A phenylalanine set in a helix, with an arginine on one side and a glutamate on the other, was the most distinctive residue of the site on the target, an HTH cro/C1-type domain-containing protein. The binder was a nanobody, and each candidate was made by changing the best design so far, called the baseline. All structures and outcomes described here were computed, and none was measured.

The target sequence: MSTTPGTALDNQLRRLRFEHGEMTQDALARAVGITRQTIVALEGGRYAPSLELAMRIADVFGRRVDEVFYWRNGSPPPPKI

The starting nanobody: QVQLQESGGGLVQAGGSLRLSCAASGNTSSIVIMGWYRQAPGKEREFVAGIDSRRTFYADSVKGRFTISRDNAKNTVYLQMNSLKPEDTAVYYCAAEARGENPGYWGQGTQVTVSS

Modelled complex:
């Protein structure tokens, strides 16, 4: 009923935007070629980005991908089969 | 709407300490991150420190000397600045992001001057 996290990944998007002049979600979205709604969903942990999108976002901030997207609890959950 | 008011700036000798405060008012339940920027004469405004519901983070130039904290009951964030250097001289601005709002919010700034 209430939303559950759609991904085991956490992220630093809000903090990185704040560090970069209070960059808006819309500005980040434009920089990487997606919608603001997609940035909102990524920040909220609703799903994982594709690897390419994650790399593009990391490039905006001059960071490695694992500094931007990482396992919520420090390690991956057991894989599902 | 959110309003931010800084206080605590002033003149201090190198090696000294100051504590800045930023009180938030208005629709404060929507605030998701708060922090501090500073701007020295002739330089661009630069990030100093931030705090959200889970973590604090700092610019490299202030790590180990500055500490950000928050009093949720007062909707106030603090910046404890220790071991101050002349290069810390700047106008310090409180900044906040509120959920669903663009652009973010900025205070009016408070002057910090560190003398030799």
């Amino acid at each position: 009923m209430s939303t559950t996290p759609g991904t085991a990944l956490d992220n630093q998007l809000r903090r990185l935007r704040f560090e970069h002049g209070e960059m808006t979600q819309d500005a980040l979205a434009r920089a990487v070629g997606i919608t603001r709604q997609t940035i909102v969903a990524l920040e909220g942990g609703r799903y994982a980005p594709s690897l390419e999108l994650a790399m593009r976002i990391a490039d905006v901030f001059g960071r490695r991908v694992d500094e931007v997207f990482y396992w919520r609890n420090g390690s991956p959950p057991p894989p599902k089969i | 709407q959110v309003q931010l008011q800084e206080s605590g700036g002033g003149l201090v000798q190198a090696g000294g300490s100051l504590r800045l405060s930023c009180a938030a008012s208005g629709n404060t339940s929507s605030i998701v991150i708060m922090g501090w920027y500073r701007q020295a004469p002739g330089k661009e405004r630069e990030f100093v420190a931030g705090i959200d519901s889970r973590r604090t983070f700092y610019a490299d130039s202030v790590k180990g000397r500055f500490t950000i904290s928050r009093d949720n009951a007062k909707n106030t964030v603090y910046l404890q600045m220790n071991s101050l250097k002349p290069e810390d001289t700047a106008v310090y601005y409180c900044a906040a992001e509120a959920r669903g709002e663009n652009p973010g919010y900025w205070g009016q700034g408070t002057q910090v001057t560190v003398s030799s």

In the starting model, target Phe18 lay against the binder's Ile33, Phe47, Phe57 and Ala95. The binder's framework residue Tyr37 hydrogen-bonded to the target backbone at Phe18, Glu19 and Gly21, where the helix gave way to a loop. Charged residues surrounded this patch, among them the target's Arg14, Arg15, Arg17 and Glu22.

The first candidate changed Arg55 to Asn in CDR2 and Ala96 to Lys in CDR3, and affinity for the target was predicted to stay put. Arg55 had stood close to the like charge of target Arg15, whereas Asn made no steady contact. Lys96, like the Ala before it, only grazed target Phe18 and Glu22. Elsewhere, binder Pro103 gained packing on target Thr24, while binder Ala95 lost its contact with target Glu22. Removing an apparent repulsion brought no net benefit in this pairing, and neither change was kept.

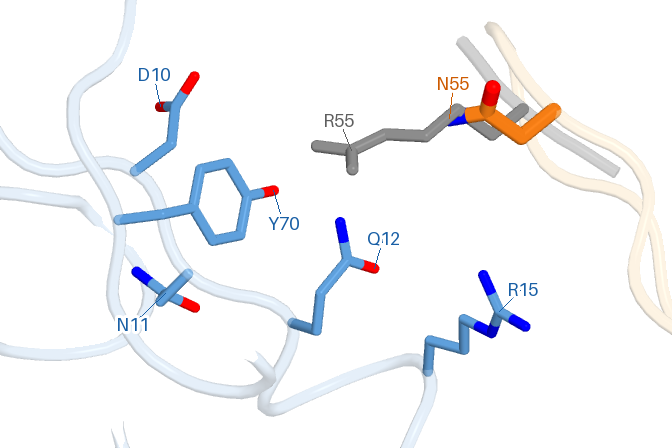
Arg55 to Asn near target Asp10, Gln12 and Arg15, with the old side chain in gray, the new one in orange and target residues in blue. In every panel, a dashed line is a polar contact in that particular model; the description keeps to bonds found in a majority of the models.

In the model, changing Phe57 to Tyr in CDR2 appeared to leave the nanobody worse at binding. Phe had rested against target Arg15, Phe18 and Glu19, but Tyr retained only Arg15. The two rings differ by a hydroxyl, which needs both room and a hydrogen-bonding partner, and it may have been poorly accommodated against this face of the helix. Phe57 stayed.

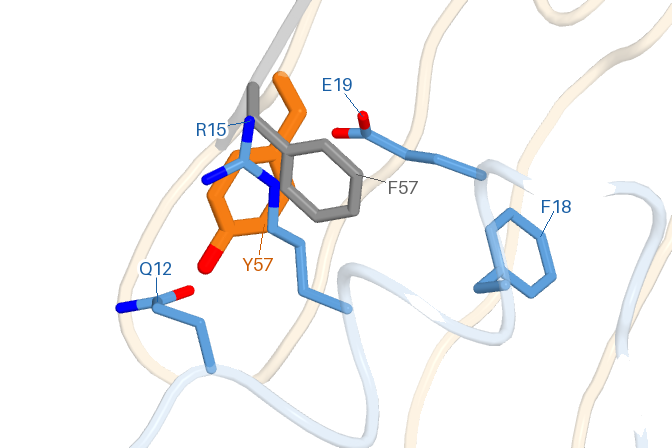
Phe57 to Tyr, beside target Arg15, Phe18 and Glu19.

With Glu97 changed to Gln in CDR3, the binder was expected to grip the target about as well as before. Glu had formed salt bridges with target Arg14 and Arg17, but had also lain near the target's acidic Glu22 and Glu43. Neutral Gln simply packed against Arg14. Attraction and repulsion probably came close to cancelling here, so that the salt bridges were worth less than they looked. The baseline stood.

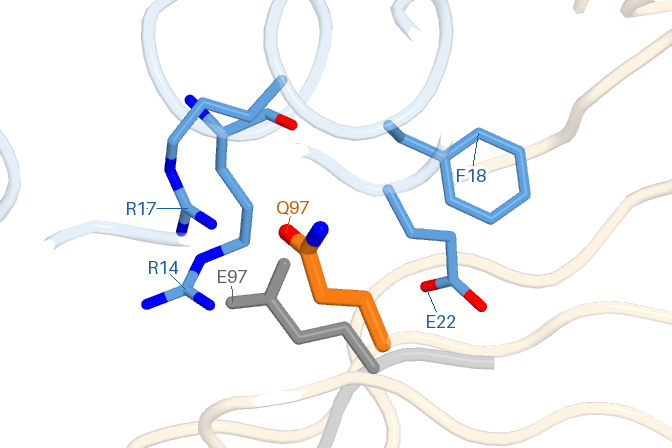
Glu97 to Gln, among target Arg14, Arg17, Phe18 and Glu22.

When Ala96 was changed to Leu and Gly104 to Tyr, both in CDR3, predicted affinity decreased. Leu96 remained at the fringe of target Phe18 and Glu22. Gly104 had hardly reached Glu22, whereas Tyr hydrogen-bonded to target Arg17 and the Met23 backbone and lay against Phe18, Glu22, Met23 and Thr24. Meanwhile, binder Tyr37 lost its packing on target Gly21, as did binder Ala95 on target Glu22. The added bulk may have bought new contacts at the expense of the existing fit, although neither change could be blamed alone. Both were dropped.

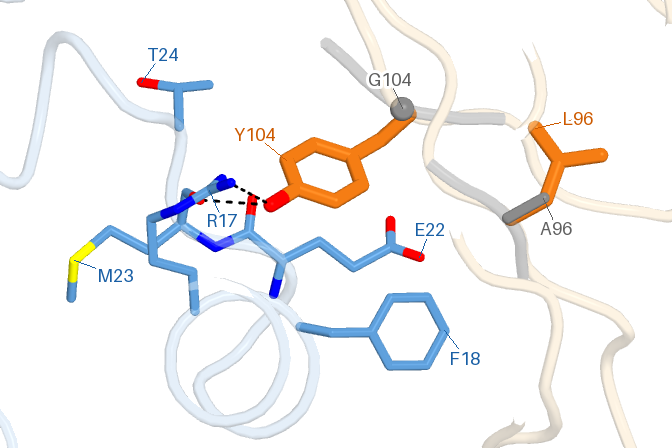
Gly104 to Tyr and Ala96 to Leu, with target Arg17, Phe18, Glu22, Met23 and Thr24.

As modelled, Arg55 to Ile left the nanobody no better or worse at binding. The positive charge beside target Arg15 disappeared, and Ile only brushed that residue and target Gln12. Taken with the earlier Asn candidate, this suggested that the neighbouring arginines had cost little, perhaps because long, flexible side chains can keep their charges hydrated. The change was not retained.

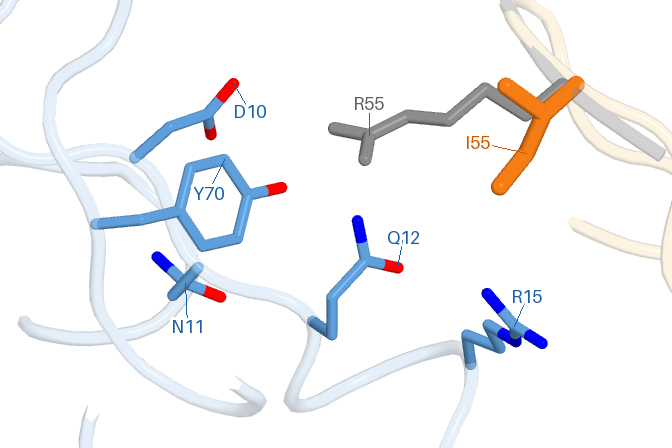
Arg55 to Ile, near target Asp10, Asn11, Gln12, Arg15 and Tyr70.

With Pro103 changed to Glu in CDR3, the binder was predicted to grip the target better. Neither side chain did more than skim target Thr24. The gains appeared next door, where binder Asn102 formed hydrogen bonds to target Arg36 and to the backbone of Gln25 and Asp26. Proline restricts the shape of a loop, and replacing it plausibly helped its neighbour settle against the target. This candidate became the baseline.

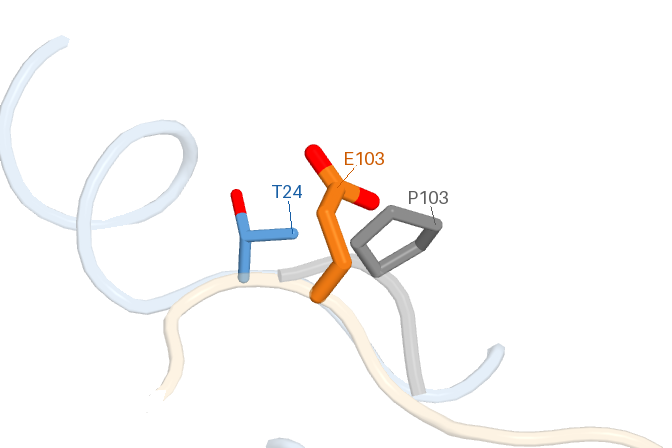
Pro103 to Glu, beside target Thr24.

On changing the new Glu103 to Leu, affinity was expected to fall. Leu made the same marginal contact with target Thr24, but binder Asn102 lost its hydrogen bonds to the backbone of target Gln25 and Asp26. The absence of proline was therefore not enough. A polar side chain, comfortable in water, seemed to support the loop's arrangement better than a hydrophobic one, and Glu103 remained.

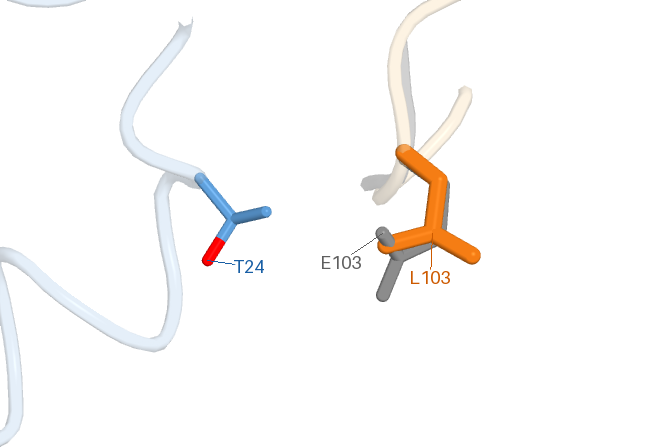
Glu103 to Leu, beside target Thr24.

In the model, Gly35 to Tyr in CDR1 appeared to leave the nanobody far worse at binding. Gly had been just within reach of target Phe18, and with Tyr the complex could no longer be placed with confidence. There were thus no reliable new contacts to read, but the space left by glycine may have been space that Phe18 needed. The candidate was set aside.

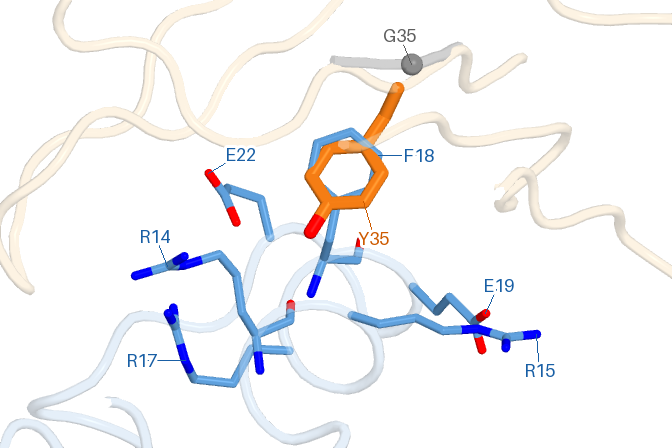
Gly35 to Tyr, laid onto the baseline's pose, with target Phe18 and its neighbours Arg14, Arg15, Arg17, Glu19 and Glu22.

With Gly35 changed to Val, the binder's predicted grip was far weaker than the baseline's. The light contact with target Phe18 again gave way to an uncertain binding arrangement. Val is much smaller than Tyr and is ordinarily a good partner for an aromatic ring, so a shortage of room seemed likelier than a mismatch of chemistry. Gly35 was kept.

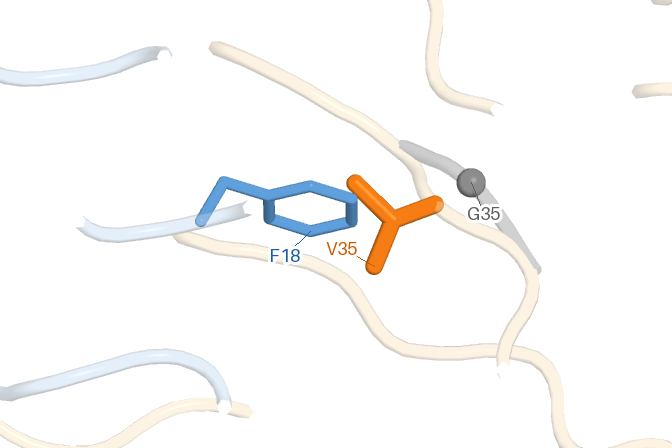
Gly35 to Val, laid onto the baseline's pose beside target Phe18.

When Glu97 was changed to Met, computed affinity increased. The salt bridges to target Arg14 and Arg17 went, along with the repulsion from Glu22 and Glu43, and Met packed against Arg17, Phe18 and Glu22. Target Glu22 also gained packing from binder Ala95 and a hydrogen bond from the backbone of binder Ala96, although binder Asn102 lost some of its contacts. Since Gln had removed the charge without benefit, the gain probably came from fitting a flexible, nonpolar chain against the ring and the hydrocarbon stems of the charged residues. Met97 joined Glu103 in the baseline.

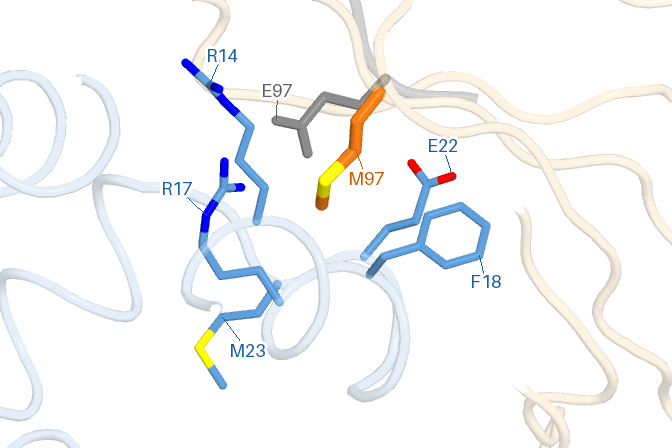
Glu97 to Met, among target Arg14, Arg17, Phe18, Glu22 and Met23.

Changing Glu103 to Asn appeared, in the model, to make binding neither better nor worse. In this baseline Glu rested on target Thr24, while Asn made only glancing contact. Set beside the Pro and Leu results, this suggested that polarity mattered more here than negative charge. The baseline kept Glu103.

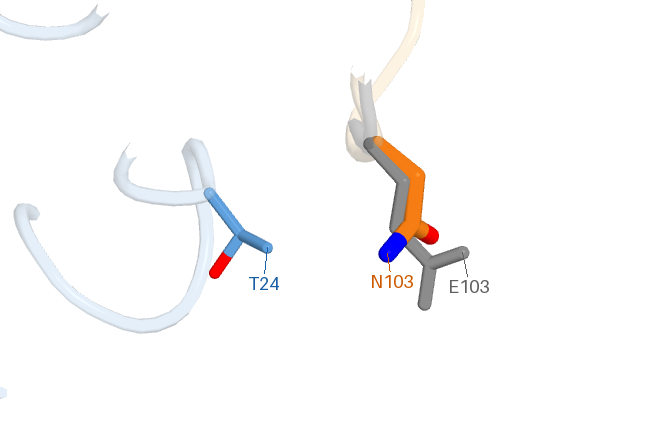
Glu103 to Asn, beside target Thr24.

With Phe57 changed to Ala, the binder was predicted to hold the target about equally well. The ring's packing on target Arg15, Phe18 and Glu19 shrank to a faint contact with Glu19. However, binder Asp52 gained a salt bridge with target Arg15, and binder Val32 and Met97 came against target Arg14. These gains may have offset the loss, which would explain why removing the ring was tolerated when enlarging it to Tyr was not. Phe57 stayed in place.

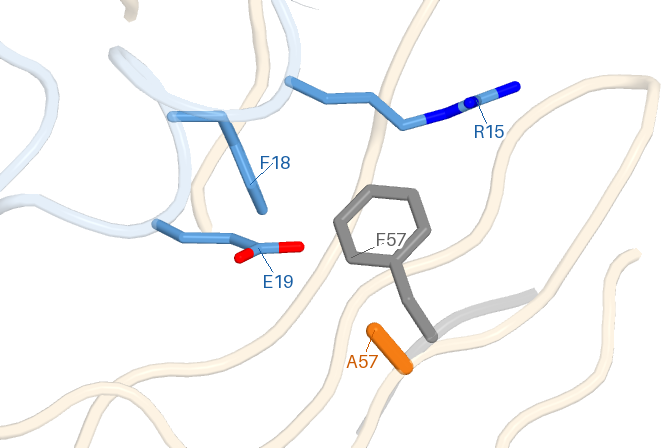
Phe57 to Ala, beside target Arg15, Phe18 and Glu19.

On changing Gly35 to Asn, affinity was predicted to drop steeply. Where Gly had lain at the edge of target Phe18, Asn yielded no dependable model of the complex. A polar side chain had now fared like an aromatic and a branched one, strengthening the inference that size was the obstacle. The change was discarded.

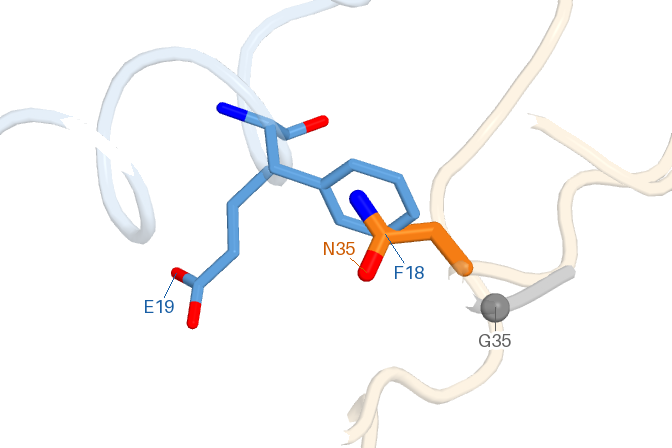
Gly35 to Asn, laid onto the baseline's pose with target Phe18 and Glu19.

In the model, Arg55 to Gly in CDR2 together with Asn102 to Asp in CDR3 appeared to leave the nanobody better at binding. Asp kept the hydrogen bonds that Asn had offered to the backbone of target Gln25 and Asp26, packed on Thr24, Gln25 and Arg36, and added a salt bridge with Arg36. A carboxylate generally suits such a place at the start of a helix, where backbone NH groups lack partners. Gly55 scarcely met target Arg15, which lost a like-charged neighbour and formed a salt bridge with binder Asp52. Other replacements of Arg55 had brought no gain, but neither of these changes was tested alone, so the credit could not be divided. Both entered the baseline.

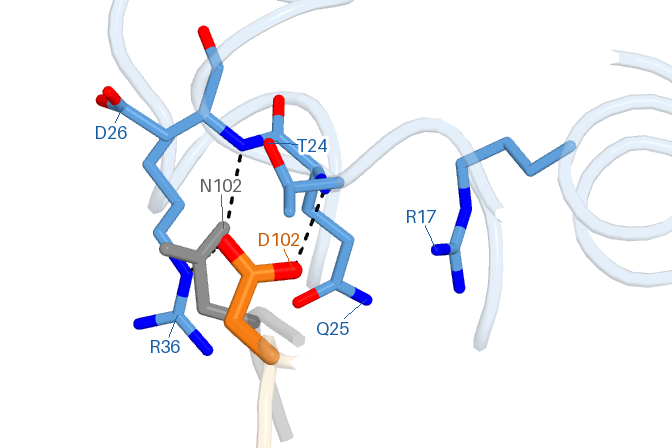
Asn102 to Asp, with target Thr24, Gln25, Asp26 and Arg36.

With Gly35 changed to Trp, the binder was expected to grip the target far less well. No trustworthy arrangement emerged once the largest side chain stood where Gly had lightly met target Phe18. This agreed with the crowding inferred from Tyr, Val and Asn, and the baseline was unchanged.

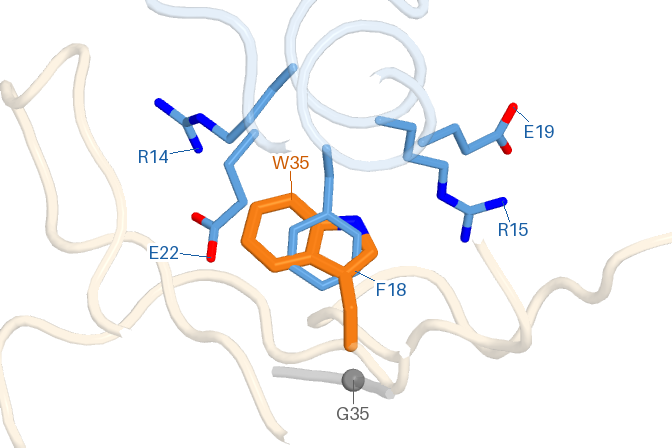
Gly35 to Trp, laid onto the baseline's pose among target Arg14, Arg15, Phe18, Glu19 and Glu22.

When Thr56 was changed to Pro in CDR2, predicted affinity held about level. Both residues only grazed target Arg15, although the backbone of binder Gly55 gained a hydrogen bond to it. The loop seemed to tolerate stiffening, but the contacts did not show why the added bond brought no advantage. Thr56 was retained.

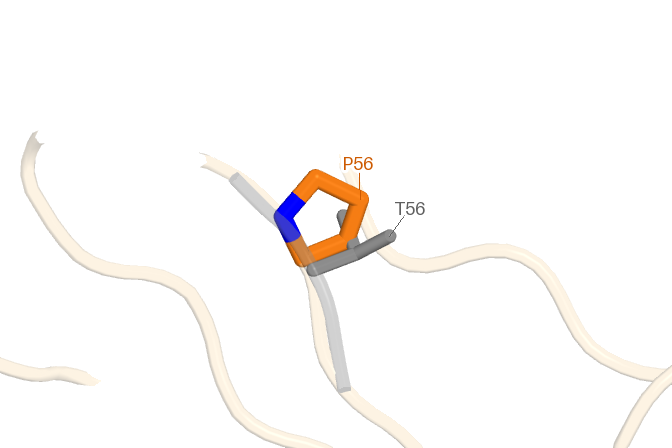
Thr56 to Pro, with no target residue close enough to be drawn.

The best design overall carried Arg55 to Gly, Glu97 to Met, Asn102 to Asp and Pro103 to Glu. It was predicted to bind far better than the starting nanobody, and its interface was modelled with confidence.

The final nanobody: QVQLQESGGGLVQAGGSLRLSCAASGNTSSIVIMGWYRQAPGKEREFVAGIDSRGTFYADSVKGRFTISRDNAKNTVYLQMNSLKPEDTAVYYCAAMARGEDEGYWGQGTQVTVSS

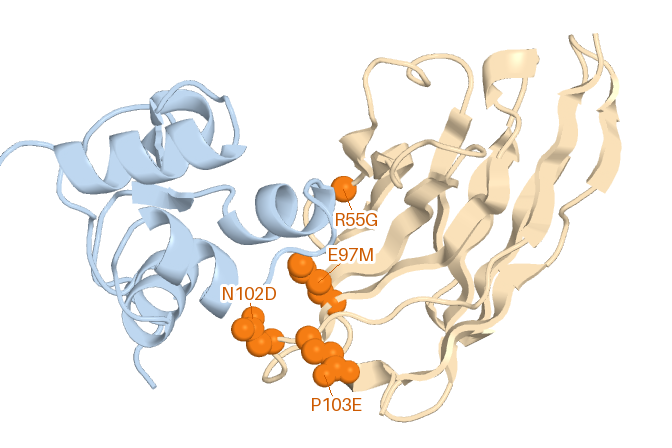
The whole final complex, with the target in pale blue, the binder in pale orange and the side chains that differ from the start as orange spheres.

The predictions favored a binder that surrounded target Phe18 with nonpolar side chains while leaving it room. In the binder, that meant Ile33, Phe47, Phe57, Ala95 and Met97 around the ring, with glycine at position 35. At position 97, flexible hydrophobic packing was preferred to either a charge or an amide, while position 57 accepted Ala as well as Phe. Binder Tyr37 bonded to the target backbone from Phe18 to Gly21, Val32 lay against target Arg14, Trp106 against target Glu22, and Arg54 bonded to target Asn11, Gln12 and Tyr70, although none of these binder residues was varied.

At the rim, the predictions favored a polar residue at binder position 103 and the combination of Asp102 with Gly55, in which binder Asp102 and Asp52 paired with target Arg36 and Arg15 respectively. They disfavored Tyr at position 57, Pro or Leu at 103, the bulky pair of Leu96 and Tyr104, and above all every side chain tried at position 35.